Target, RNaseH: MSKQRTLTMRDRQVLAQRWEAGDGAVNIAVELGFSPAAIYQELKRGSTGELDQNKRLKYDPEKGQAVYQANLRNRGRRPAARK

Starting antibody Fv, with heavy (HC) and light (LC) chains each numbered sequentially: VH: QVQLQQSGAEVKKPGESLKISCEASGYSYTRDFIGWVRQMPGKGLEWMGIILIDYDRIRYSPPFQGQVTITADRSITTAYLEWSSLKASDTAMYYCARNPHHRDEVGFDPWGQGTLVTVSS VL: DIQMTQSPDSLAVSLGERATINCESSQTIAFDEYGLKLLAWYQQKPGQPPKLLISWGSTRASGVPDRFSGSGSGTSFTLTISSLQAEDVAVYYCQQFAGTSWTFGQGTRLEIK

Structure prediction before any mutation:
């Protein structure tokens, strides 16, 4: 039985604040209770494509949540066969 | 320069408690980790867990969850590793190590000198 | 939990020759969008604590000679010593930082042939 939790919007907001402040993703992951891989995947989901003041890809928590929800909606699905 | 000083070698009997320490000195900062690593005689390195000293945030490797307790004292920048009841299989060298403060979050540097714990009847 | 498997378990290399040590992870630990690899390499000589050699898969730690290099992506990573010196006799470990538990490889013993 899995005990793994998923990021909440509050988690994403904390991630956004800490990332903008220049904190490392490994440190943020440990504090929030996630793996560094999970945090880097979330940063990817919410990446704006622009650099922030720390010369890193800027993270938007609203985008991160929206992309996550869209991905969750499609998980395990296959396109319906037209035939 | 950050240095990690560990407490001295221990010789114990099964069933005894033990608390060993790892004191960080040098620059004061709050966001780095102290990690603990076990090395049994003639064996490789085993990751035990970490503590984020400033927040008392602890993460254990599954085999060590419930087997040891990691704690810290922020006021003296010291991390601790504690057993409530030692077993002979706890005989090992124990290292502490620190994740660098320069946002170089991948890798531990420096390492403490190690604390040899011997548990035998 | 991410498992790290090193190969070979031991190797012997002549002085001045190239030594290659591999580390394979059970899951991807590289993130191409950030150019980052969540892996470190360590050297441990007899009676000493481990010493960090490589961070971020390929970045040499301060004071580490140029003959040490790290490479790889995805799940496969390599530590290379381009010209083996006598002082390089040690056990080498990789460690991943992608999971919630930061496991080491089992180690690779390097000896002079």
């Amino acid at each position: 039985m899995s005990k793994q939790r998923t990021l909440t919007m509050r988690d994403r907001q904390v991630l956004a604040q800490r990332w903008e402040a220049g904190d490392g993703a490994v440190n943020i992951a440990v504090e929030l209770g996630f793996s560094p891989a999970a945090i880097y995947q979330e940063l990817k989901r919410g990446s704006t494509g622009e650099l922030d003041q720390n010369k890193r890809l800027k993270y938007d928590p609203e985008k991160g949540q929206a992309v996550y929800q869209a991905n969750l909606r499609n998980r395990g699905r296959r396109p319906a066969a037209r035939k | 320069q950050v240095q990690l000083q560990q407490s001295g070698a221990e010789v114990k009997k099964p069933g005894e408690s033990l608390k060993i320490s790892c004191e960080a000195s040098g620059y004061s900062y709050t966001r780095d980790f102290i990690g603990w690593v076990r090395q049994m005689p003639g064996k490789g390195l085993e990751w035990m867990g970490i503590i984020l000293i400033d927040y008392d945030r602890i993460r254990y490797s599954p085999p060590f969850q419930g087997q040891v307790t990691i704690t810290a004292d922020r006021s003296i920048t010291t991390a601790y590793l504690e057993w409530s009841s030692l077993k002979a299989s706890d005989t090992a060298m124990y290292y502490c190590a620190r994740n660098p403060h320069h946002r170089d979050e991948v890798g531990f540097d420096p390492w403490g000198q190690g604390t040899l714990v011997t548990v035998s009847s | 939990d991410i498992q790290m498997t090193q190969s070979p378990d031991s190797l012997a290399v002549s002085l001045g020759e190239r030594a290659t040590i591999n580390c394979e992870s059970s899951q991807t630990i590289a993130f191409d969008e950030y150019g980052l690899k969540l892996l470190a390499w360590y050297q441990q000589k007899p009676g000493q604590p481990p010493k960090l050699l490589i961070s971020w898969g390929s970045t040499r730690a301060s004071g580490v000679p140029d003959r040490f290099s790290g490479s790889g992506s995805g799940t496969s990573f390599t530590l290379t010593i381009s010209s083996l010196q006598a002082e390089d006799v040690a056990v080498y470990y990789c460690q991943q930082f992608a999971g919630t538990s930061w496991t080491f490889g089992q180690g690779t013993r390097l000896e002079i042939k």

All structures and binding outcomes here are computed predictions, not measurements.

Q: Indicate whether HC N99->L, in CDR-H3, raises, lowers or preserves predicted binding.

A: It raises it. The asparagine has no steady target contact, while leucine grazes target V26. A nonpolar side chain may suit that valine better, though the contact is faint. This variant becomes the baseline.

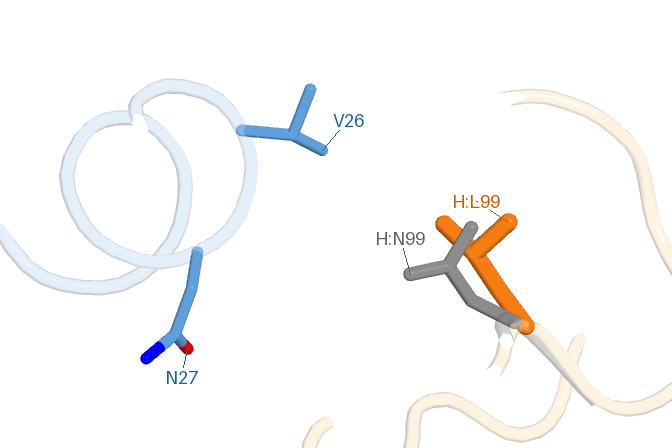
HC N99->L near target V26 and N27, with the old side chain gray, the new one orange and target residues blue. Dashes in these pictures mark polar contacts in a single prediction; the text follows the consensus of the predictions, so the two can differ.

Q: Would HC Y55->K + HC H101->Y, in CDR-H2 and CDR-H3, be a gain or a loss?

A: A predicted gain. HC H101 rests against target N27. Tyrosine keeps that contact, adds a backbone hydrogen bond there, lies against target E31 and hydrogen-bonds to target R18 and E31. HC 55 only brushes that glutamate with either side chain. Tyrosine's longer reach is a plausible cause, but neither edit is tested alone. Both join the baseline.

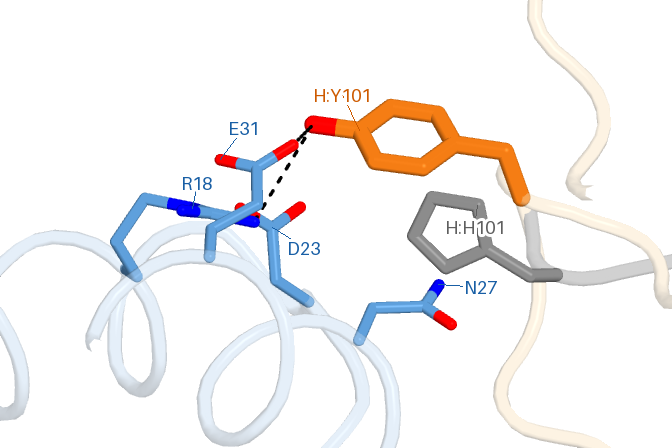
HC H101->Y with target R18, D23, N27 and E31.

Q: Does LC A98->L, in CDR-L3, reduce predicted affinity?

A: Yes, sharply. The backbone hydrogen bond to target A37 survives, and leucine adds contact with that residue. However, LC F31 loses target A37 and the CDR-H3 contacts rearrange, suggesting that the bulk displaces neighbors. The baseline stays.

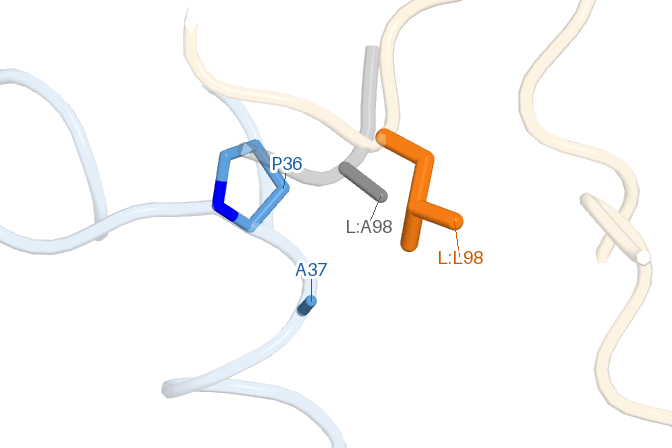
LC A98->L with target P36 and A37.

Q: Indicate whether LC Y34->F, in CDR-L1, raises, lowers or preserves predicted binding.

A: It roughly preserves it. Hydrogen bonds to the backbone of target L43 and K44 vanish with the hydroxyl, and contact with target W19 goes too. The ring still sits against target Y40, L43 and L57 and picks up K44, so it appears to matter more than the hydroxyl. The baseline keeps tyrosine.

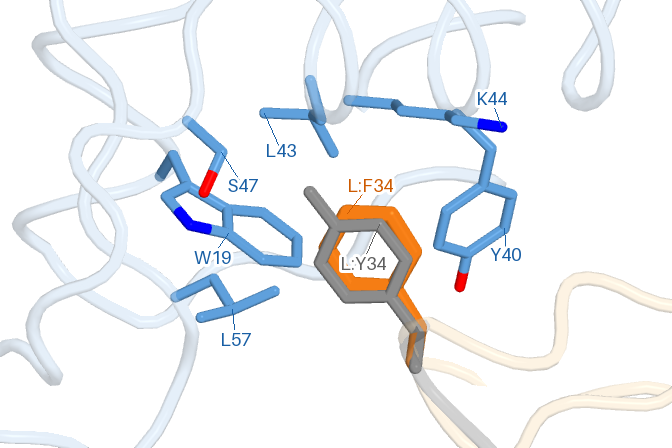
LC Y34->F with target W19, Y40, L43, K44, S47 and L57.

Q: Would LC A98->Y be a gain or a loss?

A: A predicted loss. Like leucine, tyrosine keeps the backbone bond and presses on target A37, while LC Y34 loses target W19. Extra contact at this close backbone pairing seems to cost more than it brings. The edit is dropped.

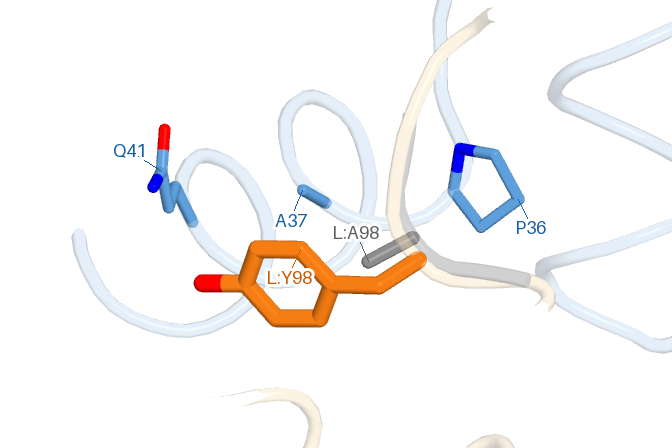
LC A98->Y with target P36, A37 and Q41.

Q: Does LC Y34->F + LC A98->V + LC T100->E reduce predicted affinity?

A: Yes, greatly. Phenylalanine gives up the hydroxyl's bonds, valine adds bulk against target A37, and glutamate in CDR-L3 only skims target S35, where threonine sat snugly. Since LC Y34->F alone is neutral, suspicion falls on the other two edits. None is kept.

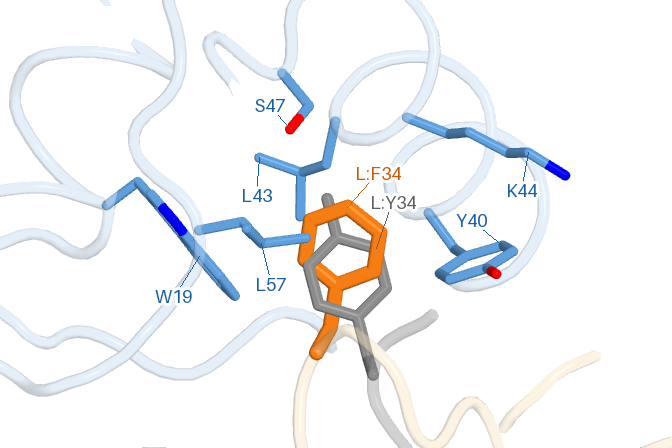
LC Y34->F with target W19, Y40, L43, K44, S47 and L57.

Q: Indicate whether HC R103->M + LC G99->W, in CDR-H3 and CDR-L3, raises, lowers or preserves predicted binding.

A: It lowers it substantially. Methionine, like arginine, hardly reaches target N27. Tryptophan trades glycine's faint contacts with target S35 and P36 for a firmer one with A37. Crowding or lost glycine flexibility could be responsible, though the edits are not separated. The baseline stands.

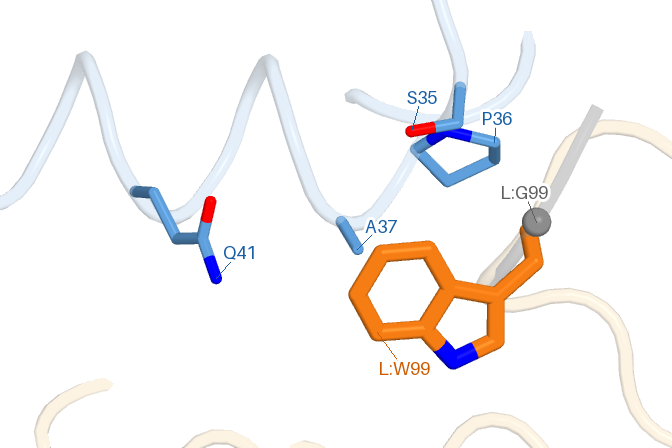
LC G99->W with target S35, P36, A37 and Q41.

Q: Would HC L99->F be a gain or a loss?

A: Neither, as modelled. Phenylalanine meets target V26 more fully, but HC Y101 swaps its hydrogen bond from target E31 to D23, and HC D104 loses its bond to the backbone of target A25. These shifts may cancel out. Leucine stays.

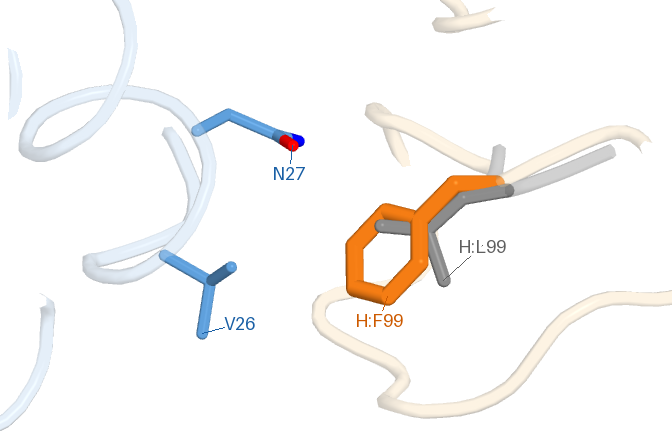
HC L99->F with target V26 and N27.

Q: Does LC Y34->F + LC F97->L + LC A98->L reduce predicted affinity?

A: Yes, by a wide margin. LC F34 lacks the tyrosine's hydrogen bonds and its contacts with target W19 and Y40. In CDR-L3, LC L97 remains marginal, skimming target V26 as well as P36, while LC L98 presses on target A37. That last edit is very costly alone and could account for the result. The baseline is unchanged.

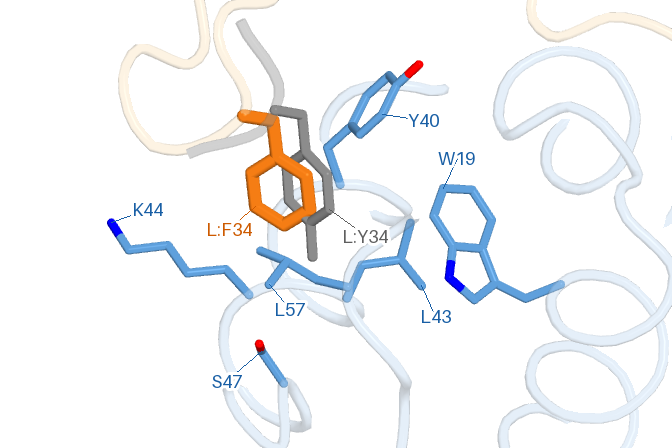
LC Y34->F with target W19, Y40, L43, K44, S47 and L57.

Q: Indicate whether LC L38->M, in CDR-L1, raises, lowers or preserves predicted binding.

A: It leaves it about level. Methionine loses target P36 but keeps Y40, so either nonpolar side chain seems adequate against that ring. Leucine is retained.

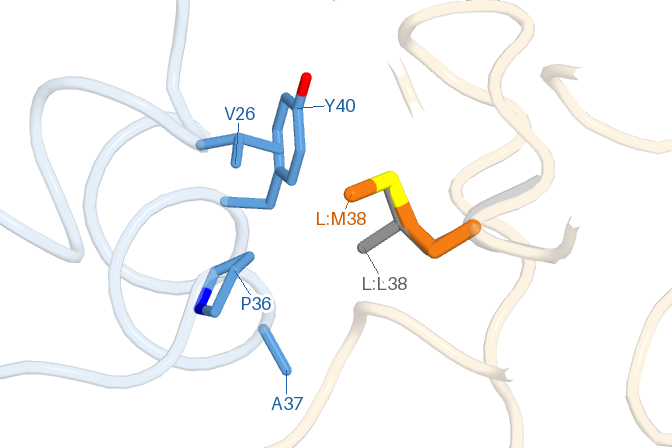
LC L38->M with target V26, P36, A37 and Y40.

Q: Would HC H102->R + LC L36->V + LC F97->L be a gain or a loss?

A: A large predicted gain, which the contacts do not explain. Before and after, HC 102 in CDR-H3 grazes target N27, LC 36 in CDR-L1 leans on target Y40, and LC 97 brushes target P36. No single edit can be credited, and all three enter the baseline.

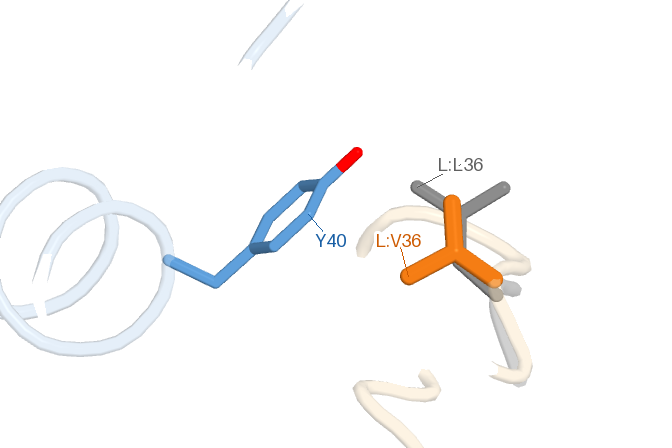
LC L36->V with target Y40.

Q: Does LC Y34->F + LC A98->V + LC W102->L reduce predicted affinity?

A: Yes, it reduces it. Tryptophan in CDR-L3 covers target V26 and V30, whereas leucine makes no lasting contact. Uncovering those valines probably hurts, but the added bulk at target A37 may too. LC F34 keeps the ring contacts without the hydrogen bonds. Nothing carries forward.

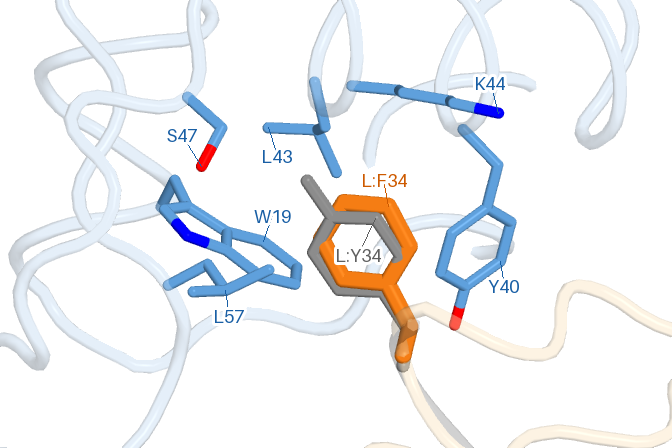
LC Y34->F with target W19, Y40, L43, K44, S47 and L57.

Q: Indicate whether LC F31->L + LC G99->N, in CDR-L1 and CDR-L3, raises, lowers or preserves predicted binding.

A: It lowers it markedly. Phenylalanine spans target A37 and Y40, but leucine reaches only Y40. Asparagine, like glycine, just skims target S35 and P36. Elsewhere, HC D104 loses its bonds to the backbone of target V26 and N27, and HC R31 nears the like-charged target R18. Either edit could be responsible, and both are discarded.

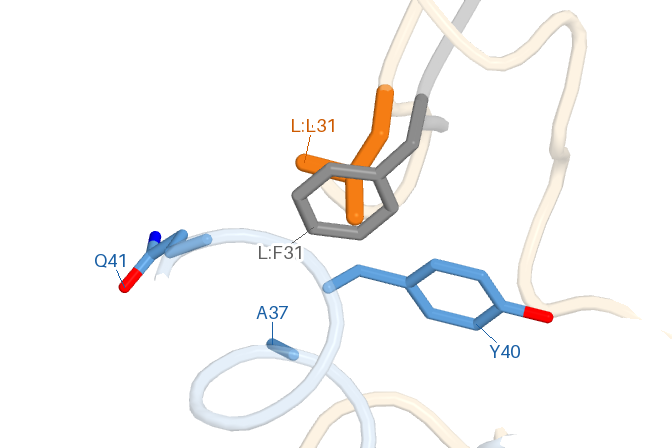
LC F31->L with target A37, Y40 and Q41.

Q: Would HC R103->G + LC Y34->F + LC G57->A be a gain or a loss?

A: Neither, by prediction. Removing the arginine sacrifices only a faint touch on target N27, LC 57 in CDR-L2 has no steady target contact either way, and LC F34 keeps the ring contacts. The arginine and the hydroxyl both look dispensable, but the baseline stays.

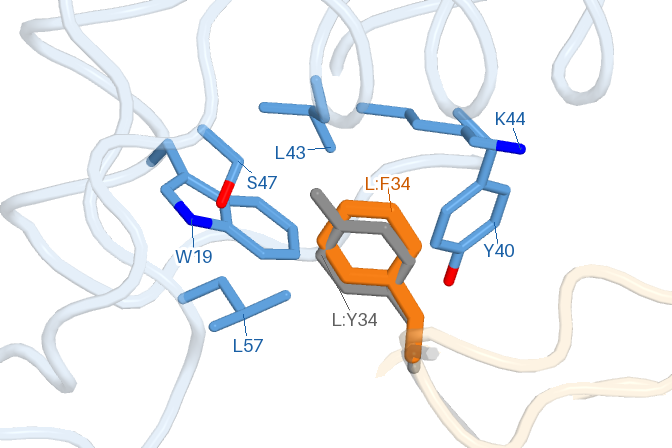
LC Y34->F with target W19, Y40, L43, K44, S47 and L57.

Q: Does LC A98->L reduce predicted affinity on the current baseline?

A: Yes, it does. Leucine again adds contact with target A37, while HC Y101 stops lying against target E31 and HC D104 loses bonds to the backbone of target A25 and V26. Bulk here seems to unsettle the heavy chain's fit too. Alanine stays.

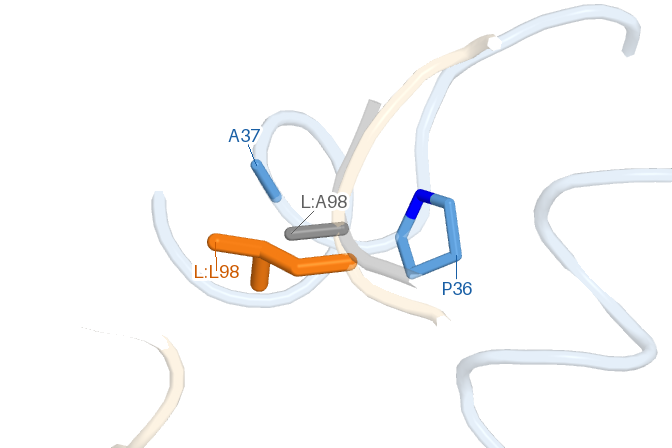
LC A98->L with target P36 and A37.

Q: Indicate whether LC T100->F raises, lowers or preserves predicted binding.

A: It more or less preserves it. Threonine's close contact with target S35 gives way to glancing ones with target Q4, G33, F34 and S35. The ring apparently finds no pocket, and threonine is kept.

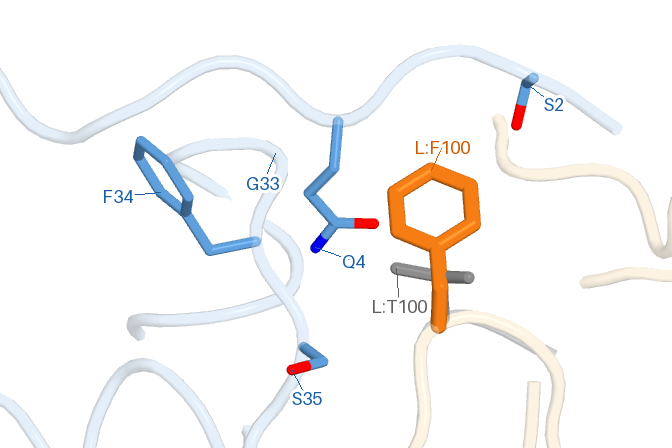
LC T100->F with target S2, Q4, G33, F34 and S35.

The best design carries HC Y55->K + HC N99->L + HC H101->Y + HC H102->R + LC L36->V + LC F97->L. It is predicted to bind far better than the start, with a confidently modelled interface.

Final sequence: VH: QVQLQQSGAEVKKPGESLKISCEASGYSYTRDFIGWVRQMPGKGLEWMGIILIDKDRIRYSPPFQGQVTITADRSITTAYLEWSSLKASDTAMYYCARLPYRRDEVGFDPWGQGTLVTVSS VL: DIQMTQSPDSLAVSLGERATINCESSQTIAFDEYGVKLLAWYQQKPGQPPKLLISWGSTRASGVPDRFSGSGSGTSFTLTISSLQAEDVAVYYCQQLAGTSWTFGQGTRLEIK

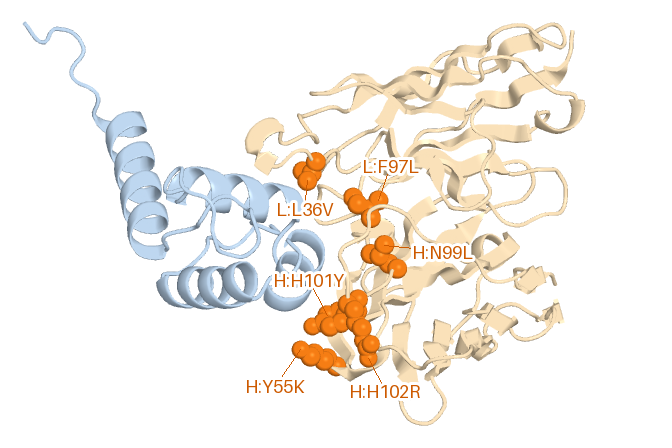
The final complex, with the target pale blue, the binder pale orange and side chains that differ from the start as orange spheres.

Around target V26, N27, V30 and E31, the predictions favor nonpolar cover with polar partners alongside. HC F33 and LC W102 cover the valine patch, with leucine or phenylalanine at HC 99 nearby. HC Y101 bonds to target N27 and E31, and HC K55 forms a salt bridge with that glutamate in the final model. HC D104 and HC R59 supply hydrogen bonds to the target backbone.

Around target Y40, they favor aromatic rings at LC 31 and LC 34, the latter with or without a hydroxyl, and aliphatic side chains at LC 36 and LC 38. The acidic LC E33 pairs with target K44. HC R102 and LC L97 are favored as a set with LC V36, for reasons that remain unclear.

Above all, the predictions favor small residues facing target S35 to A37: alanine at LC 98, which bonds backbone to backbone, and probably glycine at LC 99. Every variant enlarging either fares worse. Shrinking LC F31 or LC W102, or putting glutamate at LC 100, also looks risky, though each is seen only alongside other edits.